Mutating a minibinder against a DUF739 domain-containing protein

The target is a DUF739 domain-containing protein from Bacillota.

Target sequence: MTVIYDYSKLRGLIKEYFGTMKYFANYLGISETSLNLRLQNKLPFKQDEIYKSLIGFKKNGEDLDKIFFCNQLLGKIKAIFMMT

Starting binder: SLSPEEKFVLYAKANIFGVISEMAQAEGGKLSERKKRKYVALFNELLEKAKDNPELRADLEDIIRLVEQ

Predicted starting complex, target first:
């Protein structure tokens, strides 16, 4: 099952804090191609990439749901798996 | 400017979200047995460090149950 996240907030923060996708990808230690695959919902962000993003944006766990579109983090995924 | 406690909570939540995202994109929503053991061990370690944070502990307990299903 594939879940589609809306990364509009993340893209805005990338522009504000890093300027370009290339610079942000470099900060995360991945290629720009790999970053674009994640933003297109073709690959998941890894745990360390999520953490580094929030550190780089100087955001806390409350902002995680806004940035990575995961409102009620466990509630959303439970609902997806319980729809069987 | 984040305190060590704030960084720990952020680290824990980033790991929870990352594992949820991996499961959501995995075929059938399942993890290999090796990954299940790895993530359960990680989350139990984080549980021990989250003694004074009942909301985070509840989230950690929930992800452990989800991973083990």
């Amino acid at each position: 099952m594939t879940v589609i996240y809306d990364y509009s907030k993340l893209r805005g923060l990338i522009k504000e804090y890093f300027g370009t996708m290339k610079y942000f990808a470099n900060y995360l230690g991945i290629s720009e191609t790999s970053l674009n695959l994640r933003l297109q919902n073709k690959l998941p962000f890894k745990q360390d990439e999520i953490y580094k993003s929030l550190i780089g944006f100087k955001k806390n766990g409350e902002d995680l749901d806004k940035i990575f579109f995961c409102n009620q983090l466990l509630g959303k995924i439970k609902a997806i798996f319980m729809m069987t | 400017s984040l305190s060590p406690e704030e960084k720990f909570v952020l680290y824990a939540k980033a790991n929870i979200f990352g594992v949820i995202s991996e499961m959501a994109q995995a075929e059938g929503g399942k993890l290999s047995e090796r990954k299940k053991r790895k993530y359960v061990a990680l989350f139990n370690e984080l549980l021990e460090k989250a003694k004074d944070n009942p909301e985070l502990r509840a989230d950690l307990e929930d992800i452990i149950r989800l991973v083990e299903q």

However plausible they seem, all structures and binding effects here are computed predictions, not measurements.

Trial 1. How would K7W + A14S + Y39Q change the interaction with the target? Result: It is predicted to weaken it greatly, so the starting binder remains the working design. Binder Ala14, in helix 1, rests against target Ile50 and Tyr51, while binder Lys7 and Tyr39 only graze the target. The variant has no reliable bound structure. A polar serine may suit that hydrophobic spot poorly, but any of the mutations could be responsible.

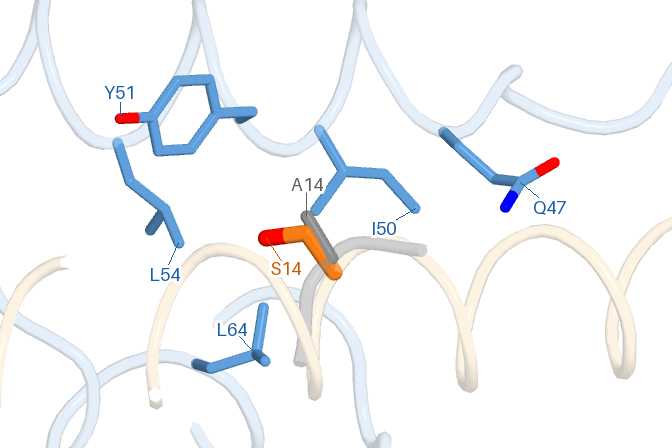
A14S, with the old side chain gray, the new one orange, and target residues including Ile50 and Tyr51 blue. Dashes in these pictures mark polar contacts in a single prediction; the description keeps to bonds found in a majority of the models.

Trial 2. What happens to binding when the binder carries V19Y + Q25I + G28L? Result: Predicted binding deteriorates sharply. Beforehand, binder Val19 brushes target Gln47, binder Gln25 lies on target Pro44, and the binder's loop residue Gly28 has no lasting contact. The variant cannot be placed with confidence, leaving the cause open, though replacing a glycine can strain a loop.

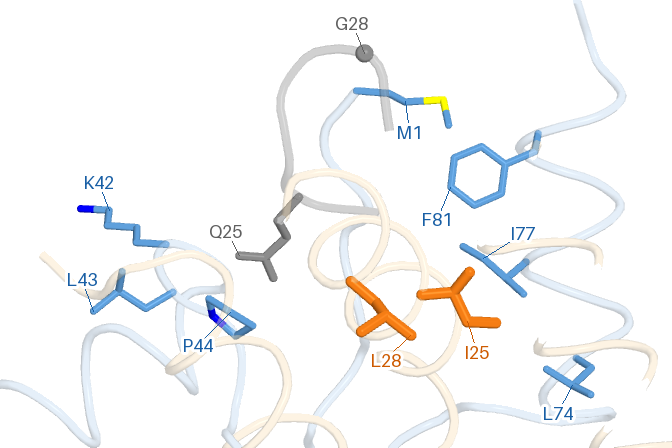
Q25I and G28L, overlaid on the earlier pose near target Lys42, Leu43 and Pro44.

Trial 3. How would you describe the impact of F17H + Q25F on binding? Result: Strongly positive, by prediction, and this becomes the working design. Like the phenylalanine it replaces, binder His17 touches target Ile50, Phe68 and Cys70, but it trades Tyr5 for Leu64 and adds a hydrogen bond to the Phe68 backbone. Binder Phe25 covers the target loop from Asn41 to Pro44, where glutamine reached only Pro44. Both the polar anchor and the broader packing may help.

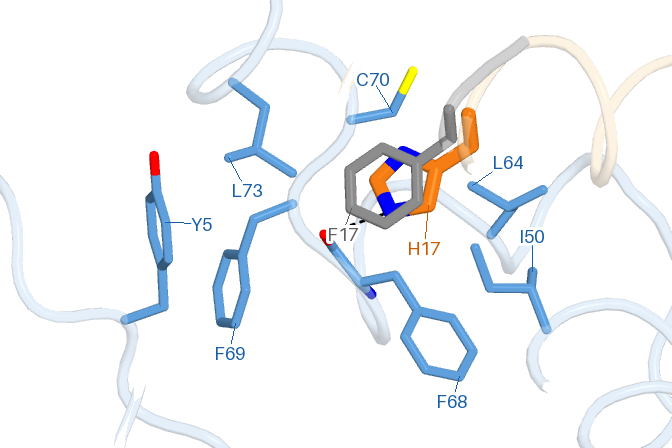
F17H among target Tyr5, Ile50, Leu64, Phe68 and Cys70.

Trial 4. Is I20L + F25E worth making? Result: Probably not; binding is predicted to fall steeply. Binder Ile20 sits against target Leu73 and Leu74, and binder Phe25 against the Asn41–Pro44 loop. No dependable complex emerges after the change. Exchanging a broad ring for a carboxylate plausibly costs packing, although the leucine may also contribute.

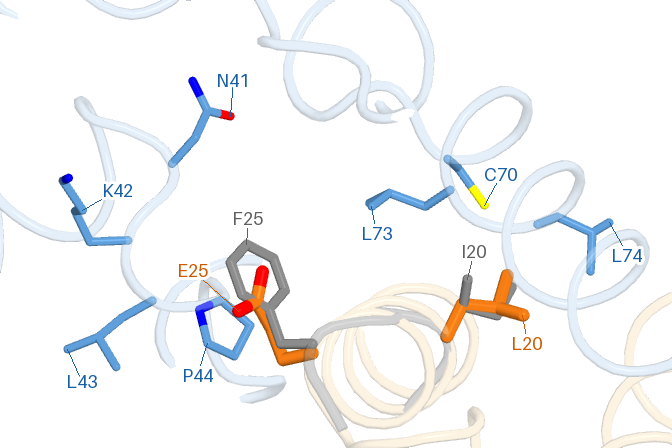
F25E and I20L, overlaid on the earlier pose beside target Asn41 to Pro44, Leu73 and Leu74.

Trial 5. Relative to the working design, would K13R + F25E raise or lower binding? Result: It is expected to lower it considerably. Binder Lys13 starts out against target Gly61, and again the variant's placement is uncertain. Seeing this twice with F25E points toward glutamate being a poor substitute for the ring, though it is never tested alone.

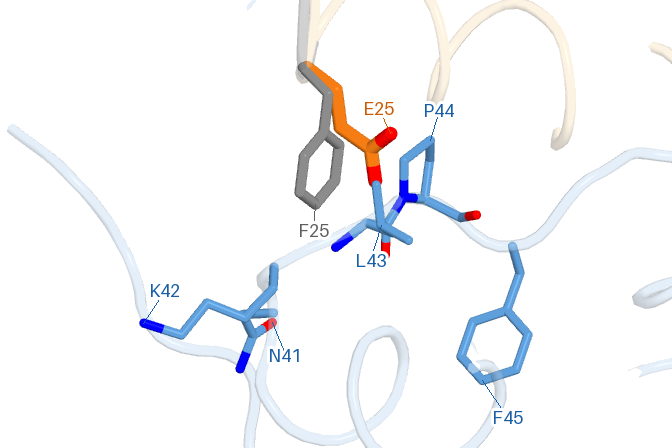
F25E, overlaid on the earlier pose beside target Asn41 to Phe45.

Trial 6. Does K7R + L31F sacrifice binding strength? Result: Yes, a great deal of predicted strength is lost. Binder position 7 goes from grazing target Tyr51 and Ile55 to grazing only Tyr51, and binder position 31 has no stable contact either way. Elsewhere, binder His17 exchanges packing on target Ile50 and Phe68 for Phe69, and binder Ile20 leaves target Leu73. The harm seems indirect, as the mutated residues' own contacts do not explain it.

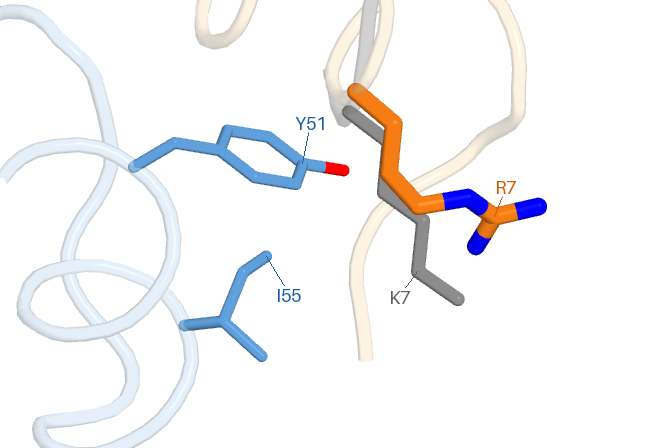
K7R beside target Tyr51 and Ile55.

Trial 7. How would K7R + H17F + S21D change the interaction? Result: The modelled interaction becomes much weaker. Back as phenylalanine, binder position 17 loses its hydrogen bond to target Phe68 and touches only Leu64. Binder Asp21 does more than the loosely engaged serine, meeting target Tyr5 and Pro44 and hydrogen bonding to the Phe45 backbone. Losing the histidine, or partly burying a charge, may outweigh those additions.

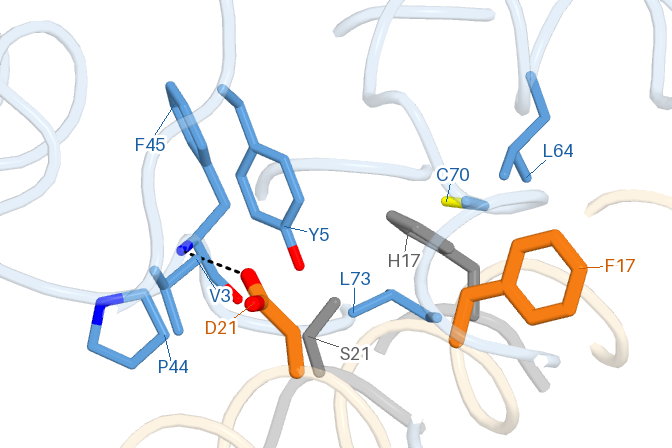
H17F and S21D with target Tyr5, Pro44, Phe45 and Leu64.

Trial 8. What happens to binding with N15E + I20M? Result: It is predicted to deteriorate badly. Binder position 15 stays against target Gln47, now with a negative charge. Binder Met20 reaches target Ile77 in place of Leu73 and Leu74, and binder His17 loses packing against target Ile50 and Phe68. The compact, branched isoleucine may seat the helix better than flexible methionine.

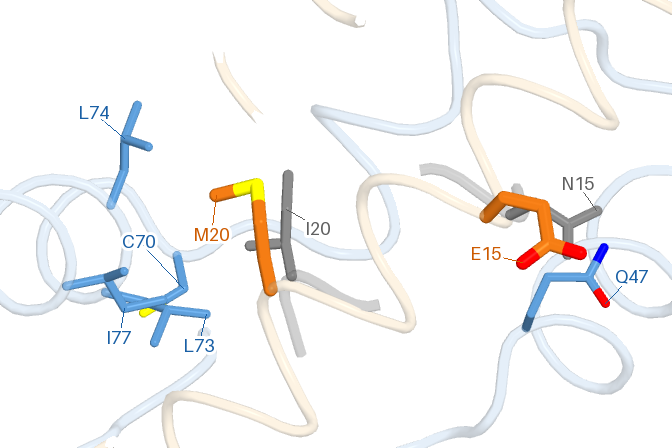
I20M and N15E with target Gln47, Leu73, Leu74 and Ile77.

Trial 9. What is the impact of D62A on binding? Result: Positive, according to the prediction, and it joins the working design. Binder Asp62, in helix 3, forms a salt bridge with target Lys78 in the starting complex but by now has no steady partner. Alanine settles against target Ile80, and binder Asp59 gains target Phe81. A small nonpolar group probably suits this hydrophobic patch better than an unpaired charge, even though binder Leu66 loses target Ile77 and Phe81, and binder His17 loses target Ile50.

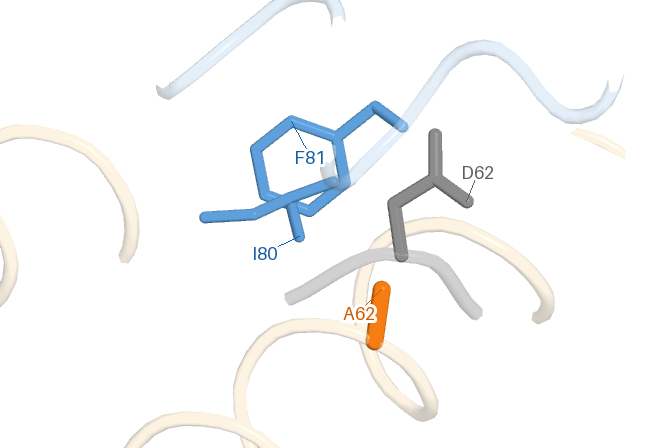
D62A beside target Ile80 and Phe81.

Trial 10. Would Y11I + F25Y be worthwhile? Result: Probably not; a large drop in binding is predicted. Binder position 11 still meets target Tyr51. Binder Tyr25 keeps to the target loop and hydrogen bonds to Asn41, but lacks the contacts with target Val3 and Tyr5 that phenylalanine now makes. Binder Tyr39 also loses a hydrogen bond to target Gln47. The new polar contacts, including a salt bridge from binder Lys13 to target Asp65, apparently do not compensate.

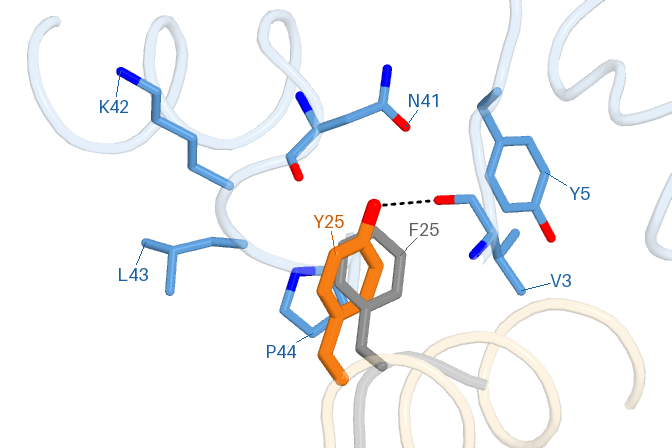
F25Y with target Val3, Tyr5 and Asn41 to Pro44.

Trial 11. Would F25K raise or lower binding relative to the working design? Result: Lower it substantially, the prediction says. Binder Lys25 hydrogen bonds to the backbone of target Val3, but of the ring's packing partners it keeps only Pro44. The binder shifts, and its Leu10 comes away from target Ile55. This lone mutation is the clearest evidence for binder Phe25, suggesting that a slim, charged chain cannot replace its flat hydrophobic face.

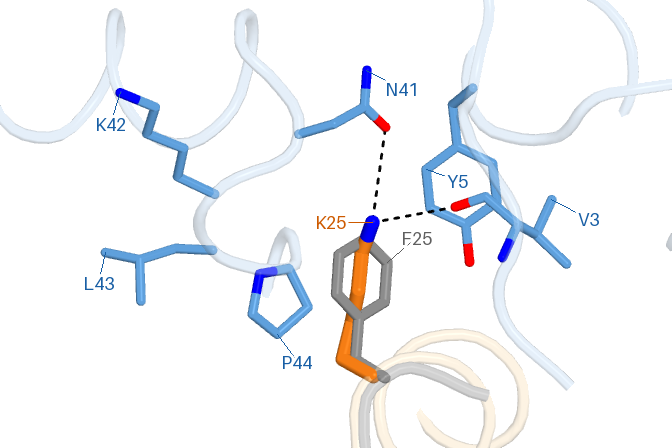
F25K with target Val3, Tyr5 and Asn41 to Pro44.

Trial 12. Does N15V + A24Y cost binding strength? Result: Yes, computed strength falls markedly. Binder Val15 still touches target Gln47, and binder Tyr24 keeps target Leu73 while adding Val3. However, binder Phe25 loses Val3, and binder Val19 and Tyr39 lose their hold on Gln47. The bulky tyrosine may compete with the neighbouring ring for space.

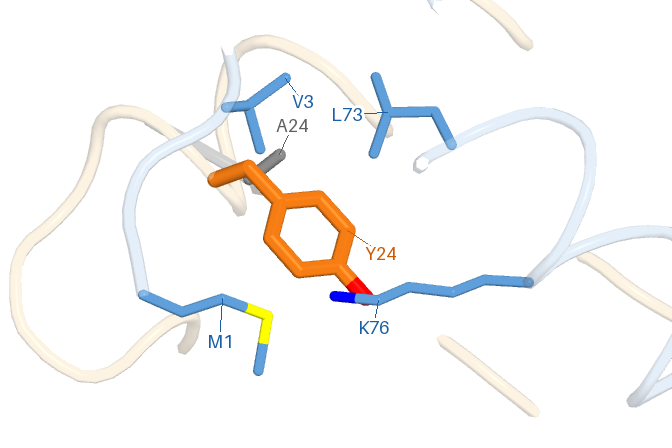
A24Y near target Val3 and Leu73.

Trial 13. How would A14L + I16Y + D59M alter the interaction? Result: It is expected to weaken it severely. Binder Leu14 keeps target Ile50, swaps Tyr51 for Leu64 and makes a backbone hydrogen bond to Gln47. Binder positions 16 and 59 leave target Phe81 for Asp65 and Leu73. As the binder shifts, its Leu10 loses target Leu54 and Ile55, and its Tyr11 loses target Tyr51. The larger side chains may gain their contacts by levering helix 1 out of place.

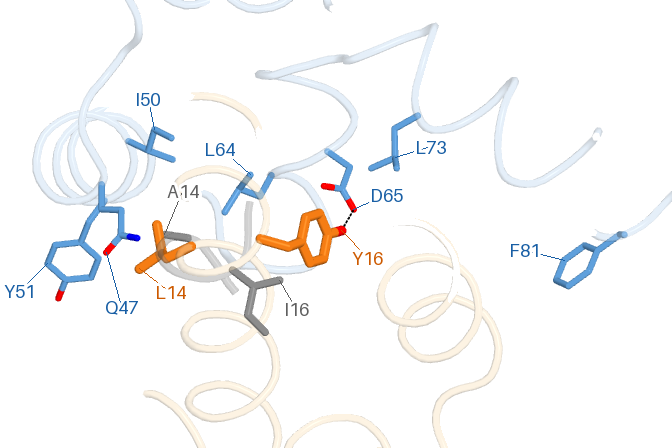
A14L and I16Y with target Ile50, Tyr51, Leu64, Asp65 and Leu73.

Trial 14. What happens when the binder carries F25A + I63T? Result: Predicted binding deteriorates greatly. No trustworthy bound arrangement is found. Alanine is probably too short to span target Val3, Tyr5 and the Asn41–Pro44 loop as the ring does. Binder Ile63 has no regular target contact, though threonine there might disturb the binder's own fold.

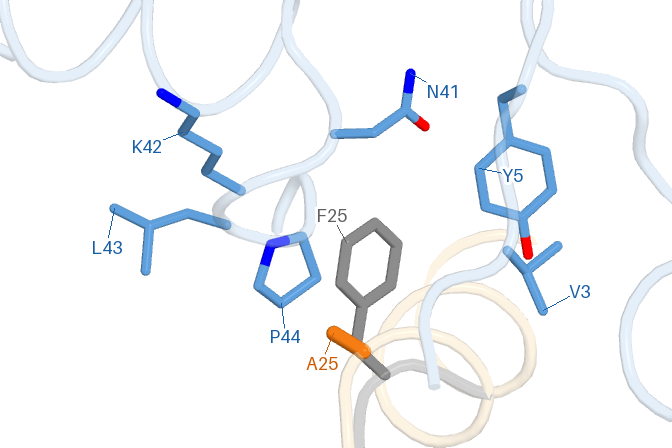
F25A with target Val3, Tyr5 and Asn41 to Pro44.

Trial 15. How would you describe the effect of K7R + D59N + E68Q? Result: Positive for predicted binding, and all three enter the working design. Binder Asn59 stays on target Phe81 and adds a hydrogen bond to the Ile80 backbone, while binder His17 gains target Tyr5. Binder position 7 touches target Ile55 before and after, and position 68 remains unengaged. An amide can donate a hydrogen bond where aspartate cannot, making D59N a plausible but unproven source of the gain.

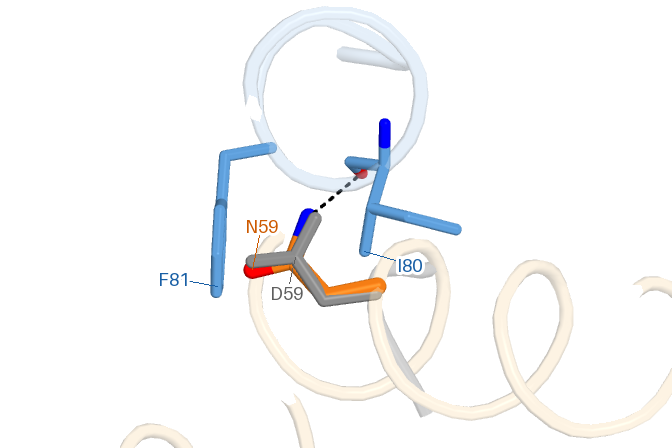
D59N beside target Ile80 and Phe81.

Trial 16. Is N15H worth adding? Result: Not for binding; little change is expected, and the working design keeps Asn15. Either side chain lies against target Gln47, so histidine seems to be tolerated without adding anything.

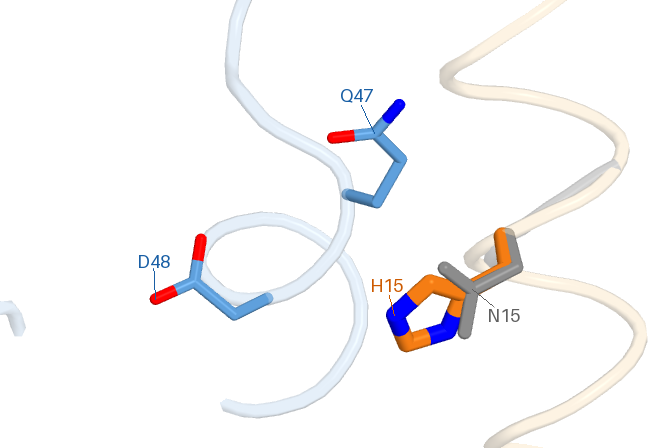
N15H beside target Gln47 and Asp48.

The best design overall comes from trial 15. It carries K7R + F17H + Q25F + D59N + D62A + E68Q and is predicted to bind far better than the start, with a confidently modelled interface.

Final binder: SLSPEERFVLYAKANIHGVISEMAFAEGGKLSERKKRKYVALFNELLEKAKDNPELRANLEAIIRLVQQ

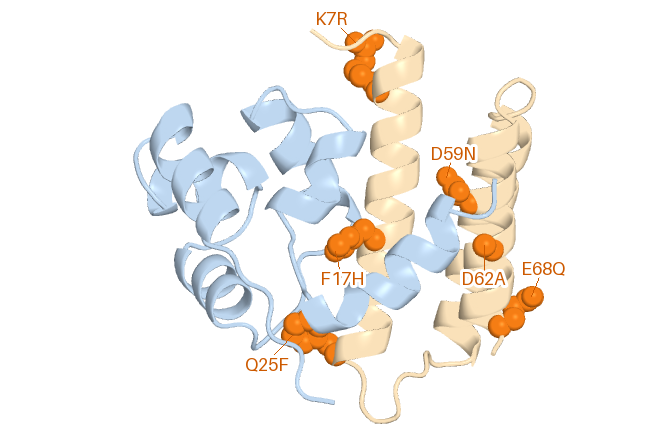
The final complex, with the target pale blue, the binder pale orange and the mutated side chains as orange spheres.

What does this target want from a binder? The predictions favor an interface carried by helix 1. Binder Phe25 has the strongest support, spreading a nonpolar ring over target Val3, Tyr5 and the Asn41–Pro44 loop. At binder position 17 they appear to favor histidine, which combines packing with hydrogen bonds, in the final complex to target Tyr5 and Asp65. Binder Leu10, Tyr11 and a small Ala14 cover the target's hydrophobic face from Ile50 to Ile55, while binder Ile20 and Ala24 meet target Leu73. On helix 3, neutral Ala62 and probably Asn59 suit target Ile80 and Phe81 better than aspartates do.

The predictions argue against charge at binder position 25 and, less firmly because the mutations came in combinations, against alanine or tyrosine there and extra bulk at positions 14, 16 and 24. They favor preserving the existing packing over gaining hydrogen bonds at its expense.